# Side-chain swaps in a minibinder against a Shimazuella DUF4286 protein

A binder at this site must cover exposed hydrocarbon and aromatic side chains while accommodating the charges and amides beside them. The target, a DUF4286 family protein from Shimazuella, presents this mixture on helices, strands and loops. The starting design is a 64-residue helical minibinder.

Target sequence: MYIITLILELTPETDYKQIIEFYEKKIALPSLKIPAIERINCVQLISTPYNDYDTRPLRNLFYQIQISFTSEEAVEEALQMPETMGLIQRFIIFSKCKFHFFVGHEHTFYKEQPE

Starting binder sequence: NEEERKAIERLAYMIVRIAKWLMRRAAKRGDKEKVKRIKEMAKNNLEYLAKYVDYPEKIKLLDE

In silico complex, binder last:
Amino acid sequence: MYIITLILELTPETDYKQIIEFYEKKIALPSLKIPAIERINCVQLISTPYNDYDTRPLRNLFYQIQISFTSEEAVEEALQMPETMGLIQRFIIFSKCKFHFFVGHEHTFYKEQPE
Amino acid sequence: NEEERKAIERLAYMIVRIAKWLMRRAAKRGDKEKVKRIKEMAKNNLEYLAKYVDYPEKIKLLDE
Repeated sequence: MYIITLILELTPETDYKQIIEFYEKKIALPSLKIPAIERINCVQLISTPYNDYDTRPLRNLFYQIQISFTSEEAVEEALQMPETMGLIQRFIIFSKCKFHFFVGHEHTFYKEQPE
Repeated sequence: NEEERKAIERLAYMIVRIAKWLMRRAAKRGDKEKVKRIKEMAKNNLEYLAKYVDYPEKIKLLDE
């Protein structure tokens, strides 16, 4: 699958709990109505051993959103939809935090299942 | 307020960056018509923000 990964970074004005609640209650489920989106996976980043001065930006990352698509073309189509842009605009304006945006190709490995 | 303006500025830059990524991919496929449509879509999205951001600057970045 192809994945849009958003990683959210704190600013002094960031209320991270309010942002997570807003995304999960007001943005995630409406986003799943977009036909191109297969799945949304959210990860709350709760701690890191990389929290000294040289890694300061990493310690301010607090949330990761992974949006799964069946193809790279589906990513492109979704990003051209007015509904997608509306949801992005709502979330960016509410959150007032920094965003890091990636498009990636997912490879998944599973444990062998004993019989 | 100033924090809202900063958030809208971040949104404007995201619109430009996504549009340029889409345009580069369409151009690589030789789809000049889609490049124009993506650019026009981005301009329209930025227009809603023109009250709060330097719209000419964002259009200029889009054309780079």

All structures and outcomes here are computed, with predicted complexes assessed at their interface, and none is measured. Each variant is built on and compared with the working design, the best so far. Swaps are always in the binder, and the residues they contact are the target's.

## The first helix and its flanks

The first variant has leucine in place of Glu4, alanine in place of Arg10, phenylalanine in place of Leu11 and glutamate in place of Lys34. Arg10 rests on target Cys97 and Lys98, and Leu11 on Gln89, Ile92 and Ile93, while Glu4 and Lys34 graze Lys96 and Gln80, respectively. The variant ranks far worse and yields no reliable binding geometry. A ring at position 11 may crowd the target helix, though no swap is isolated.

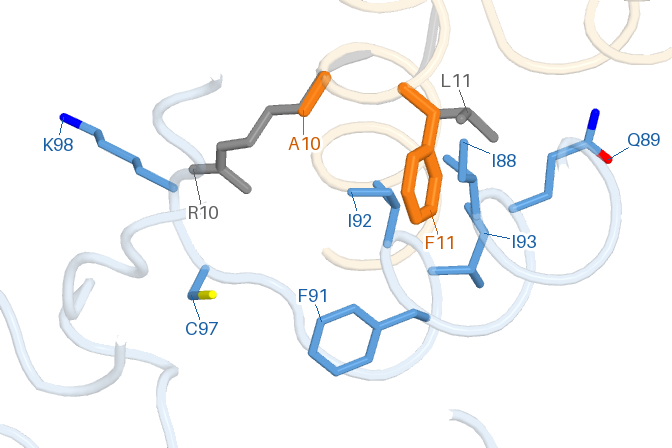
Phe11 and Ala10 overlaid on the working design's pose near target Gln89, Ile92, Ile93, Cys97 and Lys98, with old side chains gray, new ones orange and target residues blue. The close-ups each come from a single predicted structure, whose polar contacts are dashed; a bond that most other predictions lack is treated as absent in the text.

Next come tyrosines in place of Glu3 and Asn45, asparagine in place of Leu22 and threonine in place of Lys34. Glu3 lies against the like-charged target Glu13 and Leu22 against Glu76 and Leu79, while Asn45 skims Met85 and Gln89, and Lys34 skims Gln80. Predicted affinity falls sharply. Asn22 hydrogen-bonds to the Glu76 backbone but leaves Leu79, and Tyr45 meets Met85 and the Pro82 backbone. The new polar bonds may not repay the lost hydrophobic contact.

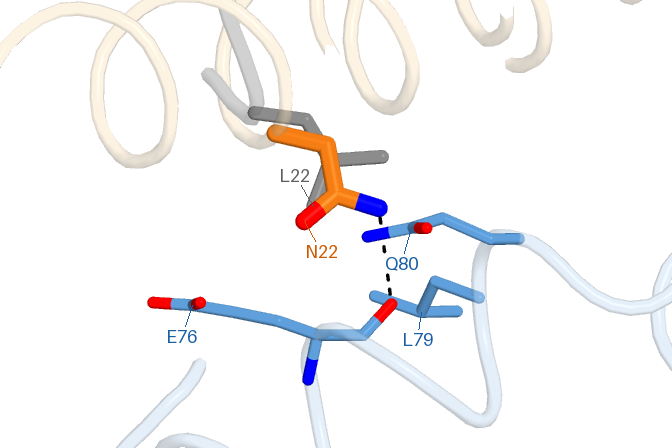
Asparagine in place of Leu22, beside target Glu76, Leu79 and Gln80.

Another variant carries phenylalanine in place of Leu22, which covers target Glu76 and Leu79, and lysine in place of Arg29, which forms a salt bridge with Glu76. This is expected to hurt greatly, and no dependable complex emerges. Both swaps preserve chemical class, so shape or reach may matter here.

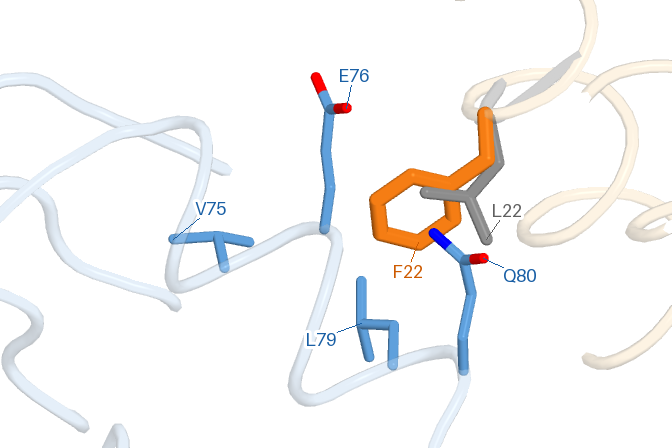
Phe22 overlaid on the working design's pose near target Val75, Glu76, Leu79 and Gln80.

Tyrosine in place of Arg25 is combined with leucine in place of Ile38, phenylalanine in place of Met41 and aspartate in place of Asn45. Arg25 pairs with target Glu72 and Glu76, Ile38 and Met41 lean on Gln80, and Asn45 brushes Met85 and Gln89. The combination ranks far worse, with its placement uncertain. Removing a positive charge from the acidic patch is a plausible cause.

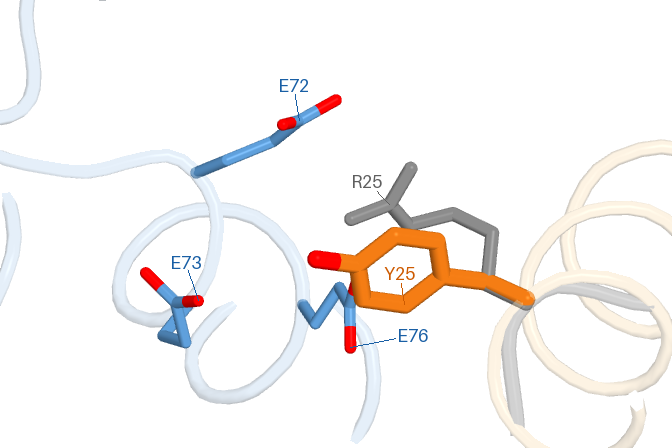
Tyr25 overlaid on the working design's pose near target Glu72, Glu73 and Glu76.

A further variant puts tyrosines in place of Ile8, Arg10 and Met14, and serine in place of Ile15. The original residues touch, in order, target Ile93, Cys97 and Lys98, Ile92 and Phe99, and, faintly, Met85. It is predicted to bind more weakly. Tyr8 keeps Ile93 and Tyr14 adds a hydrogen bond to the Phe99 backbone, but Tyr10 makes only glancing contacts and binder Ile18 loses Phe101. Although binder Lys6 gains a salt bridge to target Glu13, the rings may disturb the helix's seating.

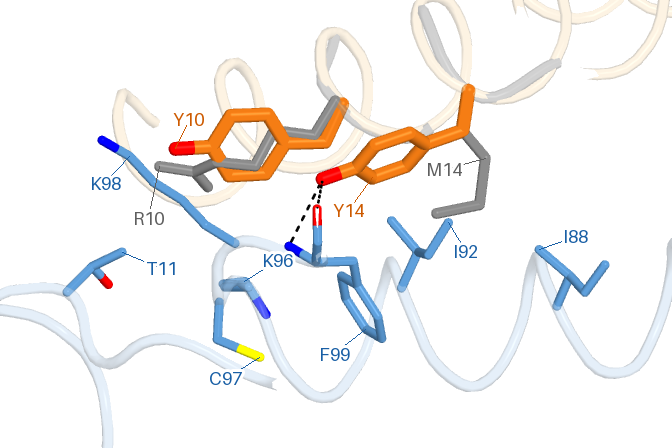
Tyr10 and Tyr14 near target Ile92, Cys97, Lys98 and Phe99.

Leucine in place of Ala7 and tyrosine in place of Leu11 come with lysine in place of Leu22 and tyrosine in place of Asn45. Ala7 sits on target Ile93 and Lys96, Leu11 on Gln89, Ile92 and Ile93, and Leu22 on Glu76 and Leu79; Asn45 just reaches Met85 and Gln89. Predicted affinity decreases steeply, and the modelled geometry is unreliable. Added bulk near Ile93 could be responsible, as could a charge beside Leu79.

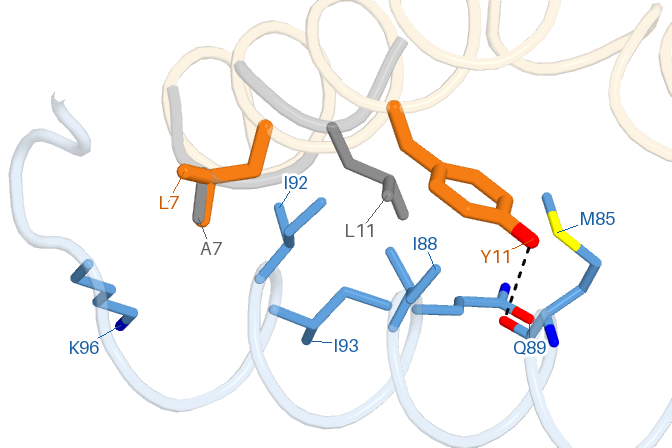
Tyr11 and Leu7 near target Gln89, Ile92, Ile93 and Lys96.

The next pair is histidine in place of Glu3, the neighbor of target Glu13, and isoleucine in place of Trp21, which spans Val75, Glu76, Leu79 and Val103. It ranks far worse, without a credible docked arrangement. Losing the broad indole surface seems the likelier cause, since isoleucine covers much less area.

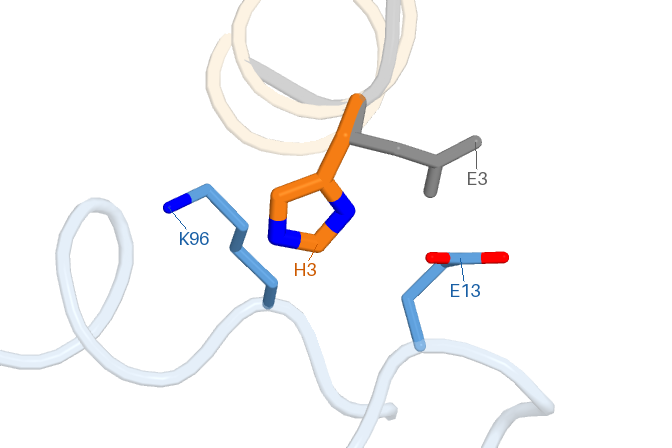
His3 overlaid on the working design's pose near target Glu13 and Lys96.

Glutamates then go in place of Ala7, against target Ile93 and Lys96, and Ile38, against Gln80. The variant is predicted to bind much more weakly. Glu7 forms a salt bridge with Lys96 and Glu38 hydrogen-bonds to Gln80, yet binder positions 7 and 8 both lose Ile93, Glu3 leaves target Glu13, and Arg10 leaves Lys98. The start of the helix apparently shifts, giving up more than it gains.

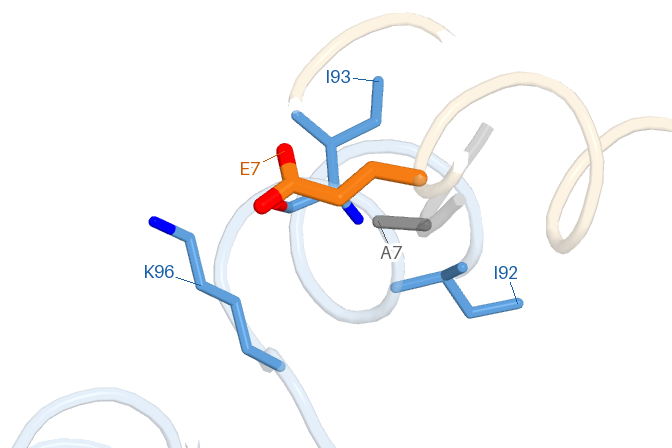
Glutamate in place of Ala7, near target Ile92, Ile93 and Lys96.

## Around target Gln89

One variant combines alanine in place of Leu11, glutamine in place of Lys34, aspartate in place of Asn45 and lysine in place of Tyr48. Leu11 contacts target Gln89, Ile92 and Ile93, Lys34 grazes Gln80, Asn45 grazes Met85 and Gln89, and Tyr48 has no lasting partner. Predicted affinity rises, and this becomes the working design. Ala11 retains both isoleucines, Gln34 hydrogen-bonds to Gln80, and Asp45 to Gln89. Binder Met14 trades Phe99 for Phe101, Ile15 gains Gln89 and Ile18 gains Met85, while Arg10 loses Lys98. A smaller residue at 11 may let the helix settle, but the credit cannot be divided. Asp45 also appeared in a much poorer variant, so context matters.

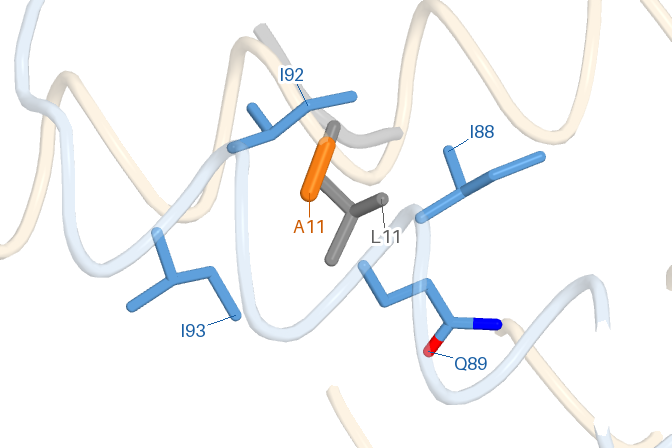
Alanine in place of Leu11, facing target Ile88, Gln89, Ile92 and Ile93.

Valine in place of Ile15, which rests on target Gln89, is paired with tyrosine in place of Leu49, which scarcely reaches Gln89 and Ile93. The swaps are expected to help, and both join the working design. Val15 keeps its contact, while Tyr49 lies against both residues and hydrogen-bonds to Gln89. Binder Ala11 now touches Gln89, and Lys48 bonds to it. Tyrosine plausibly suits this spot by offering a ring for the isoleucine and a hydroxyl for the amide.

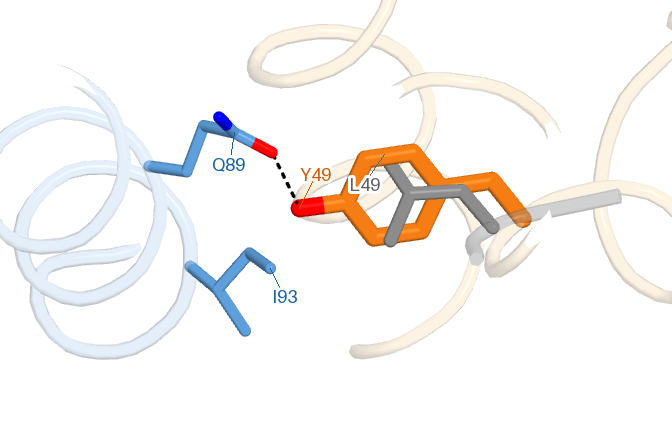
Tyrosine in place of Leu49, beside target Gln89 and Ile93.

## The binder's termini

Aspartate in place of Glu4 and asparagine in place of Glu64 alter residues with no persistent target contact. Predicted affinity is essentially unchanged, and neither is kept. Asp4 forms a salt bridge with target Lys96, but such a peripheral pair probably gains little over hydration.

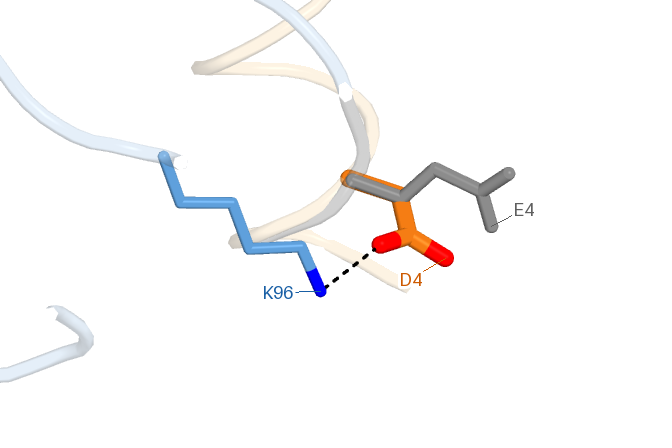
Aspartate in place of Glu4, near target Lys96.

## Across the two helices

Lysine in place of Met14, glutamine in place of Met41, glycine in place of Asn44 and leucine in place of Tyr49 are tested together. Met14 contacts target Ile92 and Phe101, Met41 contacts Gln80, Asn44 has no steady partner, and Tyr49 engages Gln89 and Ile93. The result ranks far worse. Lys14 and Gln41 bond to the backbones of Phe99 and Gln80, but binder positions 14 and 18 lose Phe101, and 48 and 49 lose their bonds to Gln89. Those losses probably contribute, and glycine may also loosen the helix.

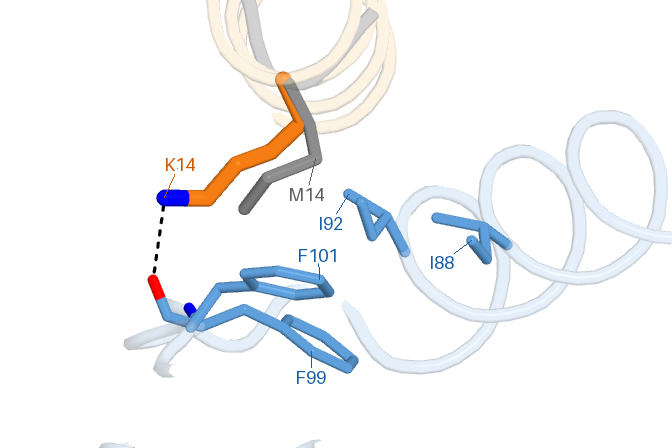
Lysine in place of Met14, near target Ile88, Ile92, Phe99 and Phe101.

Another set has lysine in place of Arg10, arginine in place of Val15, phenylalanine in place of Leu22 and tyrosine in place of Arg25. Arg10 now only skims target Thr11, Ile92 and the Lys96 to Lys98 stretch; Val15 touches Gln89, Leu22 covers Glu76 and Leu79, and Arg25 pairs with Glu72 and Glu76. Predicted affinity falls a long way, leaving no trustworthy geometry. Phe22 and Tyr25 each accompanied an earlier large decline, which casts suspicion on both.

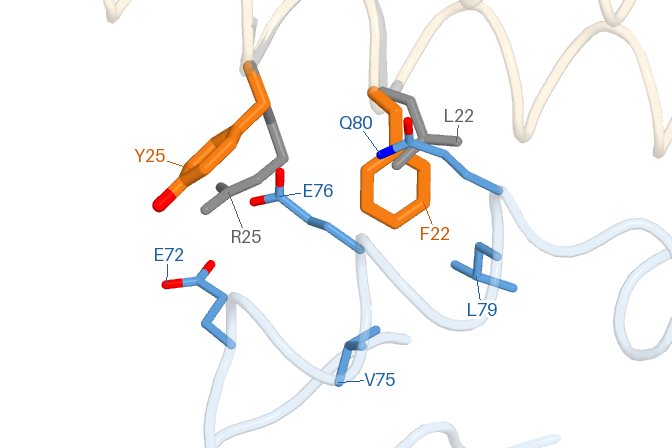
Phe22 and Tyr25 overlaid on the working design's pose near target Glu72, Glu76, Leu79 and Gln80.

Alanines in place of Glu3, Met14 and Glu33 accompany arginine in place of Lys36. Glu3 adjoins target Glu13 and Met14 rests on Ile92 and Phe101, while the others make no regular contact. The variant ranks about level and is not adopted. Ala3 touches Glu13 and Lys96 without charge repulsion, and Ala14 retains only a trace of Ile92. Binder Arg10 gains Lys98 and Leu22 gains Gln80. Either methionine is dispensable or these changes offset its loss.

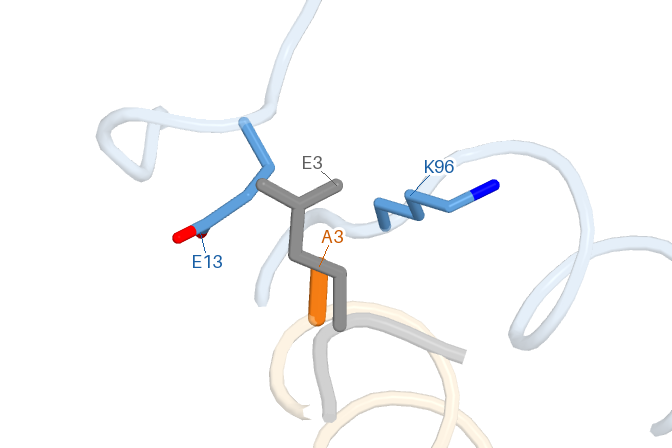
Alanine in place of Glu3, near target Glu13 and Lys96.

Methionine in place of Ile8 and leucine in place of Val15 join glutamine in place of Ile18 and asparagine in place of Leu22. Ile8 touches target Ile93, Val15 touches Gln89, Ile18 lies among Leu79, Met85 and Phe101, and Leu22 covers Glu76 and Leu79. The set is expected to hurt badly, and its position on the target is unresolved. Amides at 18 and 22 would probably shed water on a hydrophobic patch with little in return.

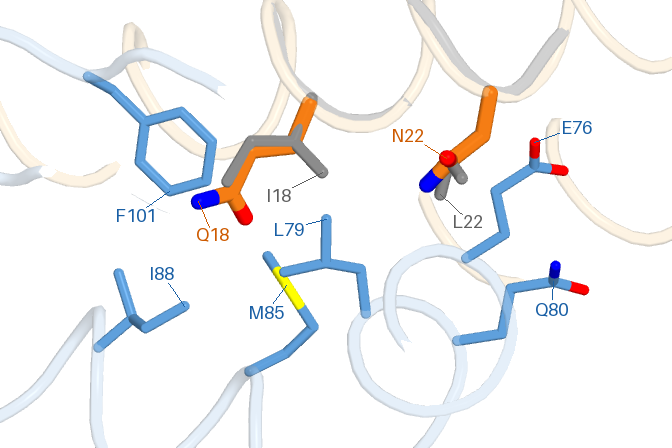
Gln18 and Asn22 overlaid on the working design's pose near target Glu76, Leu79, Met85 and Phe101.

Aspartate in place of Glu3 and asparagine in place of Arg10 come with threonine in place of Asp45 and alanine in place of Lys48. Glu3 borders target Glu13, Arg10 skims the region around Cys97, and Asp45 and Lys48 hydrogen-bond to Gln89. Predicted affinity decreases markedly. Asp3 keeps the charge conflict and Asn10 merely grazes Ile92. Both bonds to Gln89 disappear and binder Tyr49 leaves Ile93, although Val15 gains Met85. Weaker anchoring of the second helix is a likely explanation.

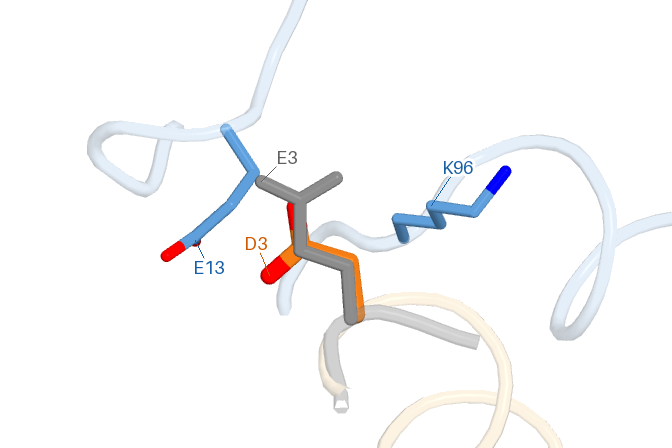
Aspartate in place of Glu3, near target Glu13 and Lys96.

Glycine in place of Ala7, which rests on target Ile93 and Lys96, is paired with glutamine in place of the loosely engaged Arg10, near Cys97. The ranking hardly moves, so the working design stands. Gln10 contacts Ile92 and Phe99 and bonds to the Cys97 and Phe99 backbones, while Gly7 only brushes Ile92 and Ile93. The gain and loss may cancel.

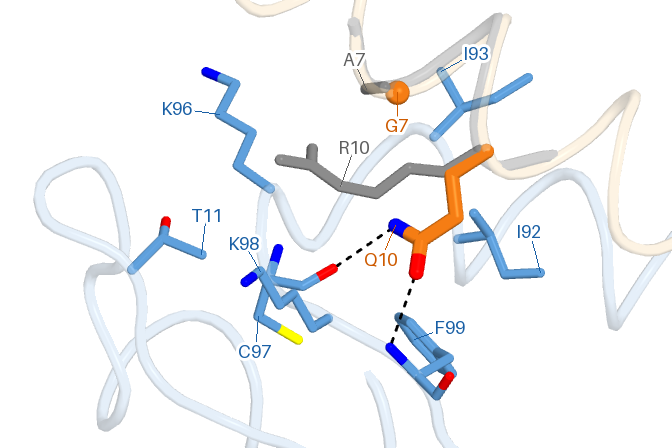
Gln10 and Gly7 near target Ile92, Ile93, Lys96, Cys97 and Phe99.

## The assembled interface

The best design carries Ala11, Val15, Gln34, Asp45, Lys48 and Tyr49. It ranks far better than the start, and its interface is predicted with confidence.

Final binder sequence: NEEERKAIERAAYMVVRIAKWLMRRAAKRGDKEQVKRIKEMAKNDLEKYAKYVDYPEKIKLLDE

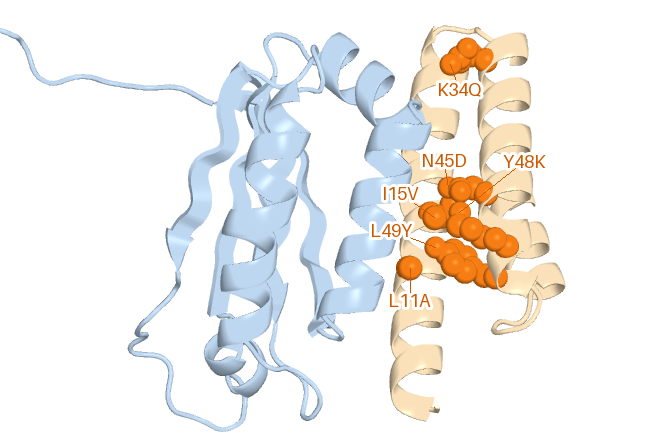
The final complex, with the target pale blue, the binder pale orange and side chains that differ from the start as orange spheres.

Every variant combines swaps, so preferences at single positions remain inferences. On the binder's first helix, the predictions favor small residues at 7 and 11 against target Ile92 and Ile93, with compact aliphatics at 8 and 15. They favor Ile18, Trp21 and Leu22 over the hydrophobic patch around Leu79, and arginines at 25 and 29 facing its acidic edge. On the second helix they favor Gln34, Ile38 and Met41 beside target Gln80, and Asp45, Lys48 and Tyr49 hydrogen-bonding to Gln89, with the tyrosine also covering Ile93.

Binder positions 3, 4, 10 and 14 tolerate some changes. The predictions argue against bulk at 7 and 11, polar residues at 18 and 22, a ring at 22, a smaller residue at 21, and loss of charge at 25. They also discourage giving up hydrophobic contact for a new hydrogen bond or salt bridge.